Interviewer: A methionine sits on a helix of our target, the Clp protease adapter ClpS from an unclassified Rhizobium, with phenylalanines nearby. Facing it is a 77-residue minibinder.

The target sequence: MSDNDIALKPKARSKPKLDRPKLYKVILVNDDFTPREFVIMVLKAVFRMSEETGYRVMLTAHKLGTSVVVVCAKDIAETKAKEAVDFGKEAGFPLMFVTEPEE

The starting binder: DEEEKMREIIKKIIELLENEKNIEEIKKLIKELSKYGNNVIELSPDVIVAIFKPKGKDSVLFFIKEGDEKKSFKVKL

The two are predicted to dock like this:
């Protein structure tokens, strides 16, 4: 509730600064079943990555368990994560992207 | 140029989708497009197409996003 009131309008002189929207990470979660080529395809299609960047993000998730894909506003992060998960659902893969606040 | 040929096929698919006719022709074009392998093709900032053939399967997956509208097809080869 109160977070929505901070981002869009400058406050009167009673406030020292404009508050900005909290940013959210979209995180690729590694799994052992989704083909690497499909993961890269989703990163390219949903997050507009190059082949090279998509490969690096996929490898990071494989090696470390997760990889940060993008940092953006909450509504965009949730929309993009859902779009990416839906690609996996349509294909029958357990592909998972999650969102969390950037602190 | 393979990318030009793929883009031409995709434009034909989009035209047919807008008319909601000729589902069999759309499937034929998706099958033709699949011959170029797995691809993601951005026609414009608002139009993105992805095609993916899972290994060991006799079908191909086709995804298209136009603005906020998404469609997908599973086409038997």
């Amino acid at each position: 509730m109160s977070d929505n009131d901070i981002a869009l309008k400058p406050k009167a002189r009673s406030k020292p600064k404009l508050d900005r929207p909290k940013l959210y990470k979209v995180i690729l979660v590694n799994d052992d079943f989704t083909p690497r080529e499909f993961v890269i395809m989703v990163l390219k299609a949903v997050f507009r990555m190059s082949e090279e960047t998509g490969y690096r993000v996929m490898l990071t998730a494989h090696k470390l368990g997760t990889s940060v894909v993008v940092v953006c506003a909450k509504d965009i992060a949730e929309t993009k994560a859902k779009e990416a998960v839906d690609f996996g659902k349509e294909a029958g893969f357990p592909l998972m992207f999650v969102t969390e606040p950037e602190e | 140029d393979e990318e030009e040929k793929m883009r031409e096929i995709i434009k034909k698919i989009i035209e047919l989708l807008e008319n909601e006719k000729n589902i069999e022709e759309i499937k034929k074009l998706i099958k033709e497009l699949s011959k170029y392998g797995n691809n993601v093709i951005e026609l414009s900032p608002d139009v993105i197409v992805a095609i993916f053939k899972p290994k060991g399967k006799d079908s191909v997956l086709f995804f298209i996003k136009e603005g906020d509208e998404k469609k997908s097809f599973k086409v038997k080869l």

How do they meet?

Designer: The binder's strands lie across that methionine, Met41, and a second helical stretch carrying the target's Phe87. The structures and binding effects here are all model predictions, so experiments might show something different.

Interviewer: Take binder swaps F52V, K55S and K70P. Phe52, on strand 2, touches target Glu37, Phe38, Met41 and Phe93. Lys55 has no steady contact, and Lys70 grazes target Glu83. True or false: binding changes very little.

Designer: False; predicted binding deteriorates sharply, and no reliable placement emerges. Valine may leave the aromatic patch uncovered, and proline could disrupt strand 4. The starting binder stays.

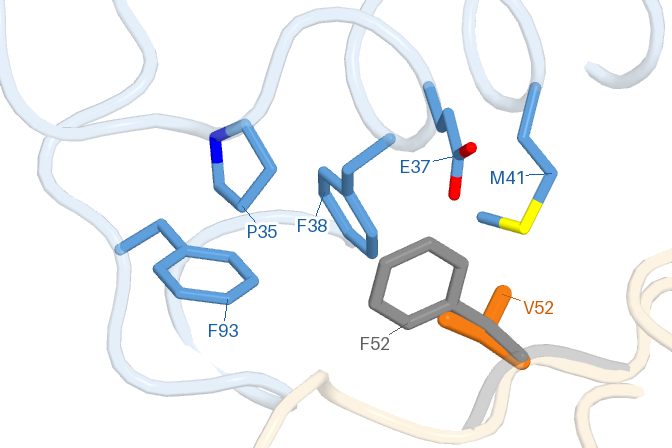
F52V laid onto the earlier pose near Phe38, Met41 and Phe93, with the old side chain gray, the new orange and target residues blue. The close-ups each come from a single predicted structure, whose polar contacts are dashed; some don't hold up in repeat predictions, and the text doesn't count them.

Interviewer: In S34A, I48P, F63I and D68N, Ile48 rests on target Ala45 and Arg48, and Phe63 on target Met41 and Phe87. The others lack steady contacts. Your verdict: tighter, looser or the same?

Designer: Much looser, the model predicts, with no dependable pose. Proline removes a backbone hydrogen-bond donor from strand 2, one plausible cause among these swaps.

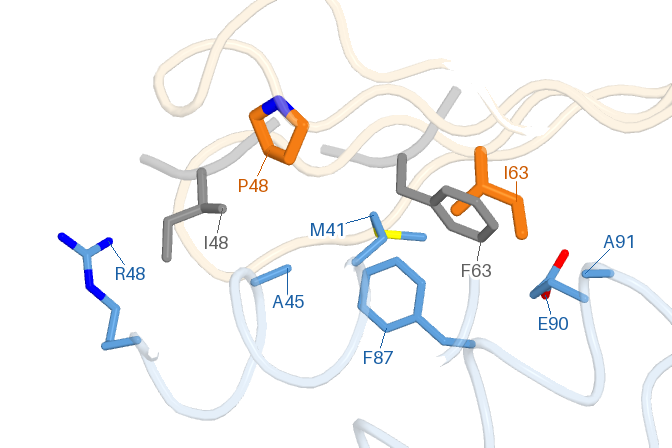
F63I and I48P beside target Met41, Ala45, Arg48 and Phe87.

Interviewer: Rank I51A, L61M and K74Y against the starting binder. Ile51 brushes target Met41, Leu61 meets target Ala91, and Lys74 skims target Glu90.

Designer: The starting binder is predicted to be far stronger. The mutant finds no convincing position, and those modest contacts don't explain why.

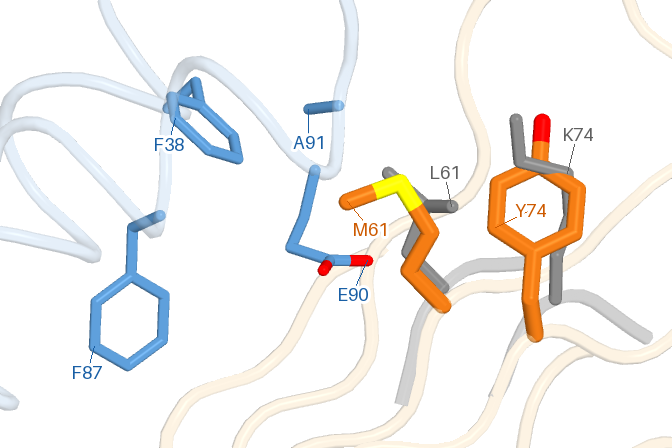
L61M and K74Y near target Phe87, Glu90 and Ala91.

Interviewer: K70M alone replaces the strand 4 lysine at the fringe of target Glu83. Does it strengthen or weaken the complex?

Designer: It strengthens the modelled complex. Met70 lies against target Asp86 and Phe87, and binder Ser72 settles against target Glu90. A flexible, nonpolar side chain probably covers the phenylalanine better than a charged one. This becomes the best design so far.

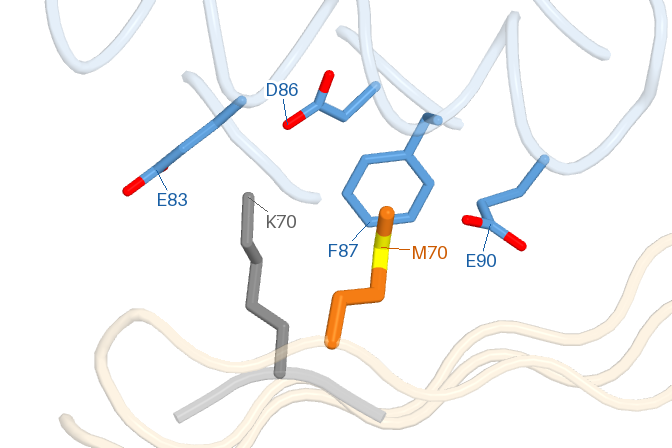
K70M beside target Glu83, Asp86, Phe87 and Glu90.

Interviewer: For E42F, A50R and S72I, Glu42 forms a salt bridge with target Arg48, Ala50 touches target Met41, and Ser72 hydrogen-bonds to target Glu90. Stronger or weaker than the best design so far?

Designer: Far weaker in the prediction, without a credible pose. The new residues can't make those polar links, and arginine probably pushes charge into a greasy area.

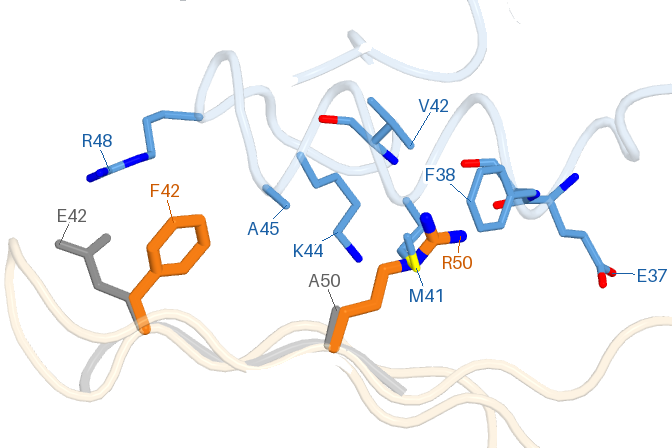
A50R and E42F laid onto the earlier pose near target Met41, Ala45 and Arg48.

Interviewer: Should I48V, L61F and F63Y go into affinity maturation? Ile48 contacts target Ala45 and Arg48, Leu61 target Ala91, and Phe63 now target Phe38, Met41, Phe87 and Glu90.

Designer: Not as a set; they are expected to undermine binding badly. Val48 keeps its partners and Phe61 adds target Phe87 and Glu90, but Tyr63 retains only Phe87, and binder Met70 loses Asp86 and Phe87. The larger side chains on strand 3 may crowd each other.

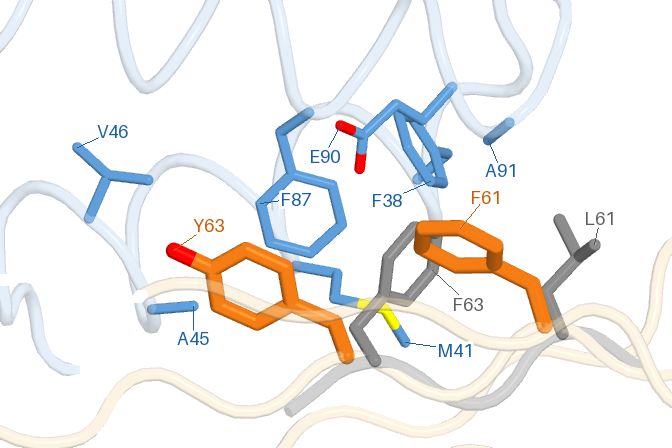
F63Y and L61F near target Met41, Phe87, Glu90 and Ala91.

Interviewer: Consider F52K, D68R and S72F. Phe52 covers target Pro35, Glu37, Phe38 and Met41, Asp68 sits near the like-charged target Glu83, and Ser72 bonds to target Glu90. True or false: binding hardly changes.

Designer: False; computed binding falls steeply, and the pose is uncertain. Any charge relief from Arg68 is presumably outweighed by losing the ring at 52 or the hydroxyl at 72.

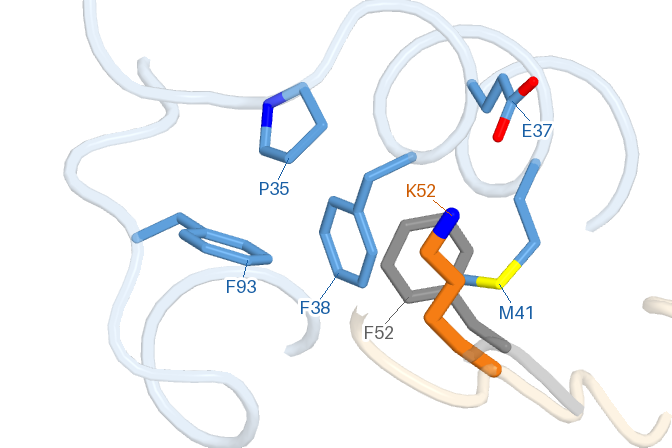
F52K laid onto the earlier pose by target Pro35, Phe38, Met41 and Phe93.

Interviewer: E42S, F52L and F63L replace the partner of target Arg48 and both rings touching target Phe38 and Met41. Tighter, looser or unchanged?

Designer: Far looser, by prediction, with no trustworthy arrangement. Leucines remain hydrophobic but may fill the space poorly, and serine gives up the salt bridge.

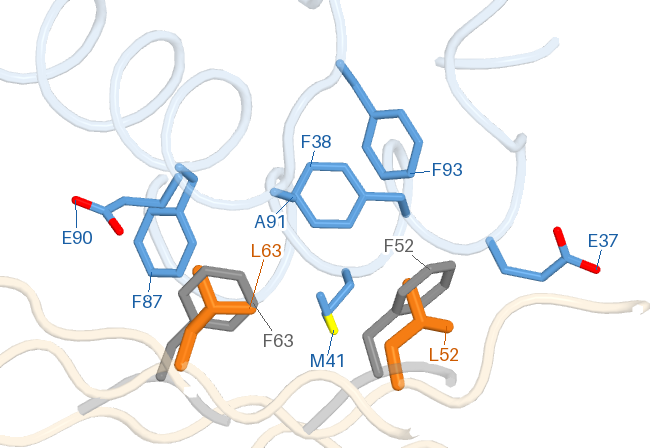
F63L and F52L near target Phe38, Met41, Phe87 and Phe93.

Interviewer: How do P45A, L61Y and K65Q rank against the best design so far? Pro45 brushes target Arg48, Leu61 touches target Ala91, and Lys65 forms a salt bridge with target Glu83.

Designer: The existing design wins the prediction by a wide margin. Binder Ala45 makes a backbone hydrogen bond to Arg48 and Tyr61 still meets Ala91, but Gln65 only skims Glu83 and Phe87. Losing the charge pair is the likeliest cost.

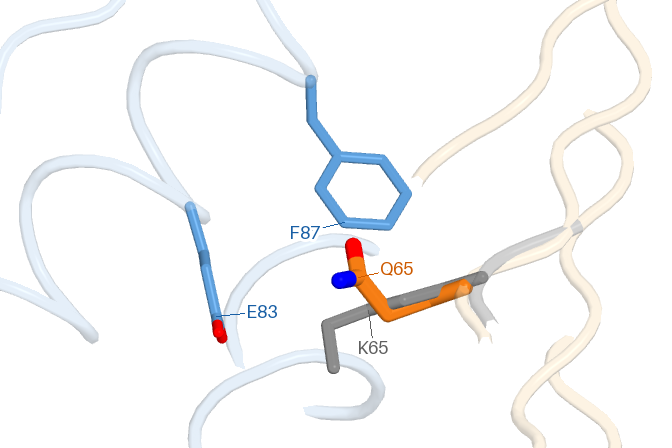
K65Q beside target Glu83 and Phe87.

Interviewer: F52Y, L61Y and D68H change the ring over target Phe38 and Met41, the leucine on target Ala91 and the aspartate near target Glu83. Do they strengthen or weaken the complex?

Designer: They strengthen it in the model, and all carry forward. Tyr52 touches target Glu37, Phe38, Met41 and Phe93, while Tyr61 stays on Ala91. His68 contacts target Thr79 and hydrogen-bonds to Glu83. Keeping a ring while removing repulsion may help, though no swap is isolated.

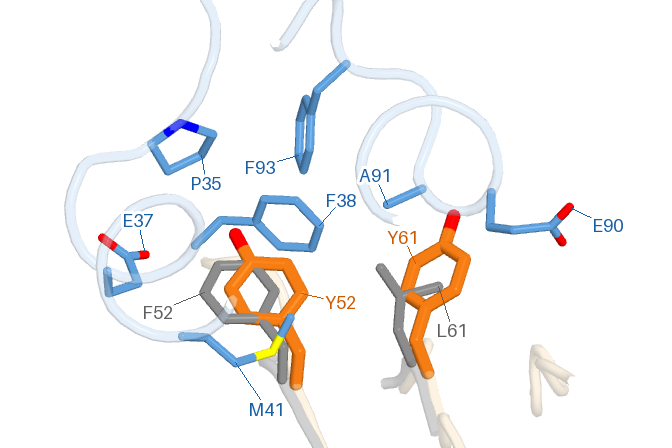
F52Y and L61Y near target Phe38, Met41, Ala91 and Phe93.

Interviewer: In K21G, N22D, I48V and Y61I, the first two are loop positions without steady contacts. Ile48 touches target Ala45 and Arg48, and Tyr61 target Ala91. Is this mutant stronger or weaker?

Designer: Stronger, as computed, making it the best design so far. Val48 keeps only Ala45, Ile61 keeps Ala91, and the loop still makes no steady contact. The contacts don't explain the gain, though valine and isoleucine generally suit strands.

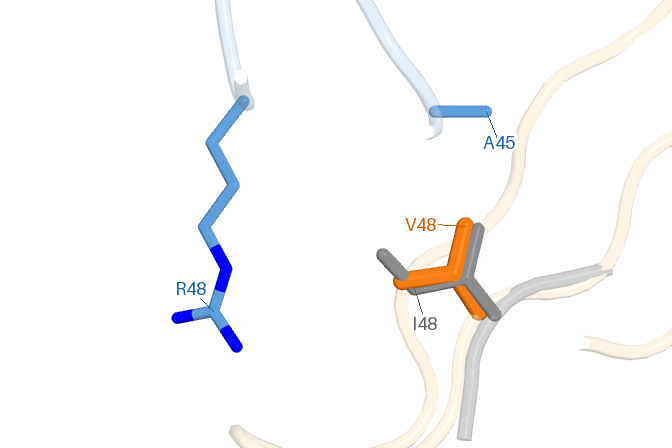
I48V beside target Ala45 and Arg48.

Interviewer: Should E15D, A50I and F63V enter affinity maturation? Glu15, on helix 1, has no steady partner. Ala50 touches target Met41, and Phe63 spans target Phe38, Met41, Phe87 and Glu90.

Designer: Yes; they boost predicted binding and are kept. Ile50 reaches target Met41, Val42, Ala45 and Phe87, while Val63 retains Phe87 and Glu90. Binder Asn38 gains a hydrogen bond to target Glu37, though His68 loses its own to Glu83. Growing one side chain while shrinking its neighbor plausibly improves the fit.

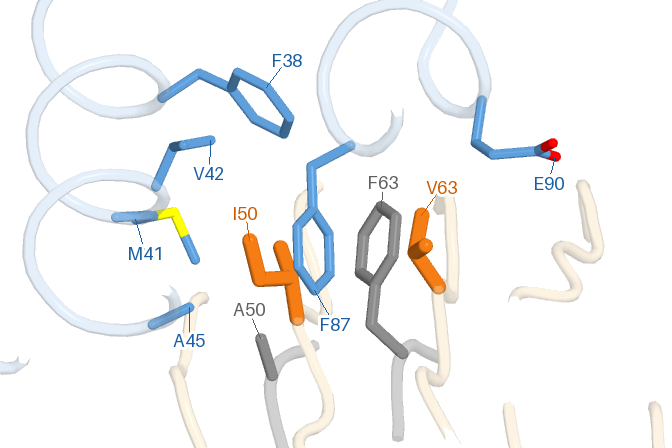
F63V and A50I near target Met41, Val42, Ala45 and Phe87.

Interviewer: Take N38F, V40A and K65P. Asn38 bonds to target Glu37, Val40 rests on target Met41, Lys44 and Ala45, and Lys65 pairs with target Glu83. True or false: binding stays much the same.

Designer: False; modelled binding deteriorates, so they are dropped. Binder Phe38 merely grazes Met41, Ala40 loses Lys44, and Pro65 touches only target Phe87. A new hydrogen bond from binder Asn39 to Lys44 apparently can't compensate.

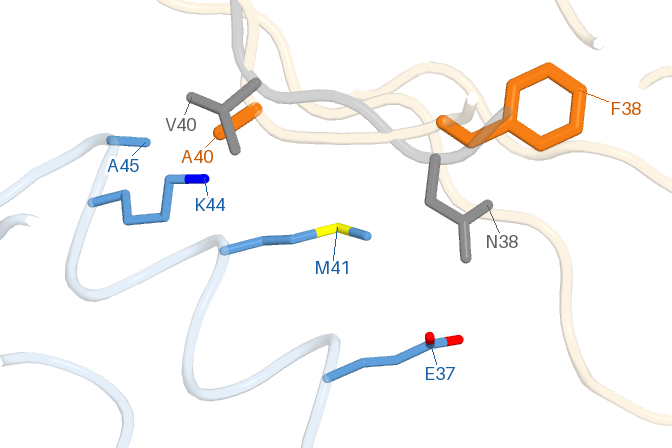
V40A and N38F beside target Glu37, Met41, Lys44 and Ala45.

Interviewer: What is your verdict on P45E, V48D and Y52L? Pro45 brushes target Arg48, Val48 touches target Ala45, and Tyr52 covers the patch around target Phe38 and Phe93.

Designer: Much looser in the model, with no secure placement. Aspartate puts charge against a nonpolar surface and leucine removes the ring; either could be responsible.

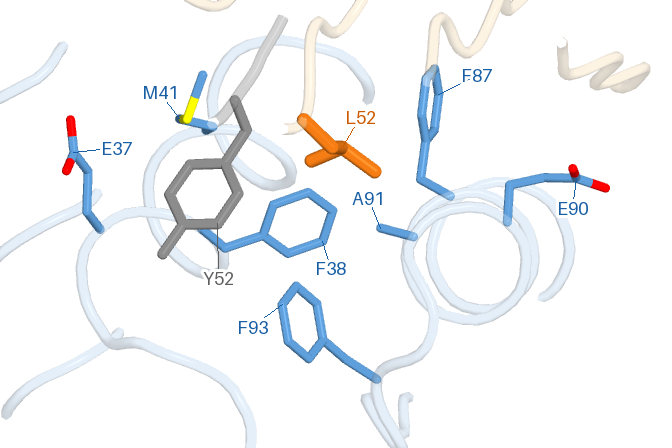
Y52L laid onto the earlier pose near target Phe38, Met41 and Phe93.

Interviewer: I50A alone trims the side chain touching target Met41, Val42, Ala45 and Phe87. Which binds more strongly, the mutant or the best design so far?

Designer: The isoleucine design, by a large predicted margin. Ala50 makes only glancing contact with Met41 and Phe87. Alanine served earlier beside binder Phe63, but beside the smaller Val63 it probably leaves a hollow.

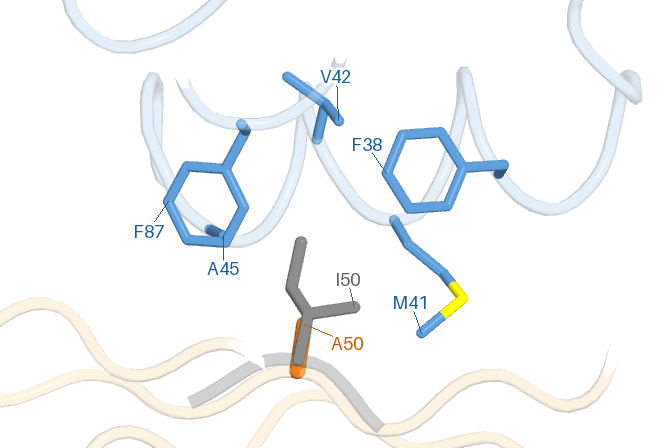
I50A near target Met41, Val42, Ala45 and Phe87.

Interviewer: I51M changes a strand 2 residue that only brushes target Met41. Does it strengthen or weaken the complex?

Designer: It weakens the predicted complex greatly. Met51 makes the same faint contact, so the interface offers no explanation. Isoleucine may support the binder's own fold, and it stays.

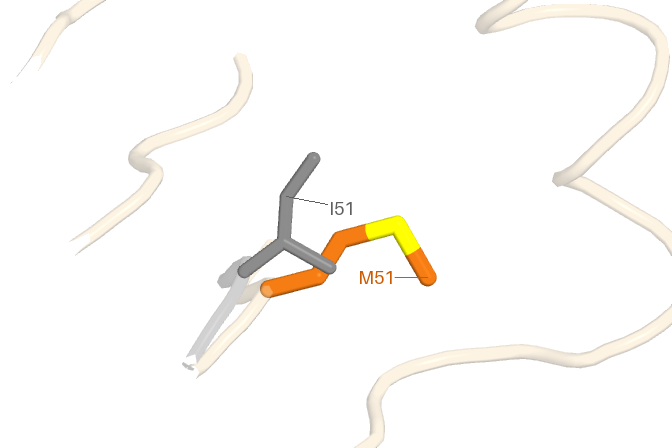
I51M, with no target residue close enough to be drawn.

Interviewer: For P45V, K65P and M70I, Pro45 skims target Arg48, Lys65 contacts target Glu83 and Phe87, and Met70 lies on target Asp86, Phe87 and Glu90. Stronger or weaker?

Designer: Far weaker, the model suggests, and it can't place the binder reliably. Proline forfeits the salt bridge, and isoleucine may lack methionine's reach.

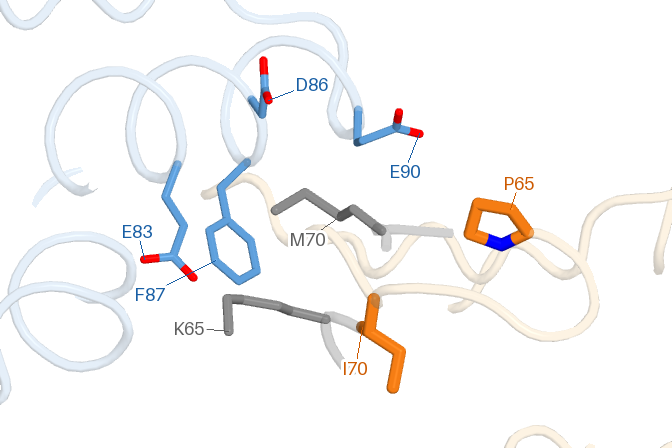
M70I and K65P laid onto the earlier pose by target Glu83, Asp86 and Phe87.

Interviewer: Should N38K, V40Y, M70Q and S72H go into affinity maturation? Asn38 and Ser72 hydrogen-bond to target Glu37 and Glu90 respectively, Val40 sits against target Met41, Lys44 and Ala45, and Met70 covers target Phe87.

Designer: No; they are predicted to undermine binding severely, leaving no clear pose. Bulkier residues may crowd close contacts, and glutamine is probably too polar for Phe87.

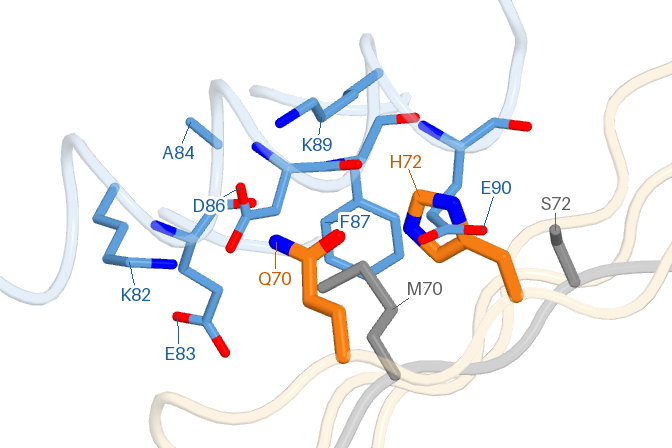
M70Q and S72H laid onto the earlier pose near target Asp86, Phe87 and Glu90.

Interviewer: Which design comes out best overall?

Designer: The one carrying E15D, K21G, N22D, I48V, A50I, F52Y, L61I, F63V, D68H and K70M. Its predicted binding is far better than the start's, and its interface is confidently modelled.

Its sequence: DEEEKMREIIKKIIDLLENEGDIEEIKKLIKELSKYGNNVIELSPDVVVIIYKPKGKDSVIFVIKEGHEMKSFKVKL

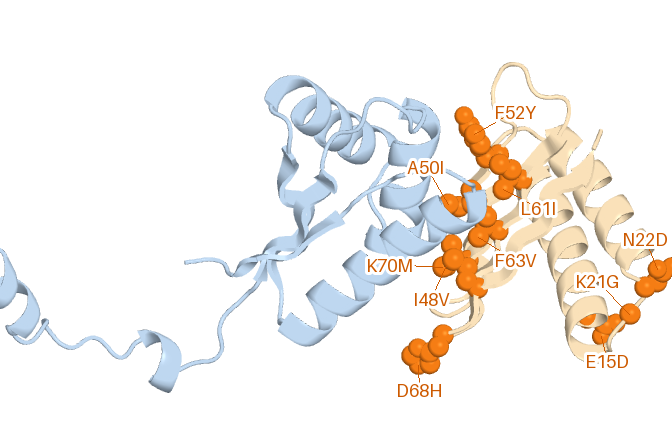
The final complex, with the target pale blue, the binder pale orange and side chains that differ from the start as orange spheres.

Interviewer: So what does this target want from a binder?

Designer: The predictions favor a closely fitted hydrophobic center. Binder Ile50 bridges target Met41 and Phe87 with Val63 beside it, and Met70 also covers Phe87. Those choices at 50 and 70 have direct support from single swaps, as does keeping Ile51. Position 52 seems to want an aromatic ring against target Phe38 and Phe93, while compact, branched side chains suit 40, 48 and 61.

Around that center, the predictions favor polar partners: binder Asn38 for target Glu37, Glu42 for Arg48, Lys65 for Glu83 and Ser72 for Glu90. They disfavor charge on the nonpolar patch, prolines in strands, and crowding or hollowing the center, though most of those warnings come from combined swaps whose individual effects remain uncertain.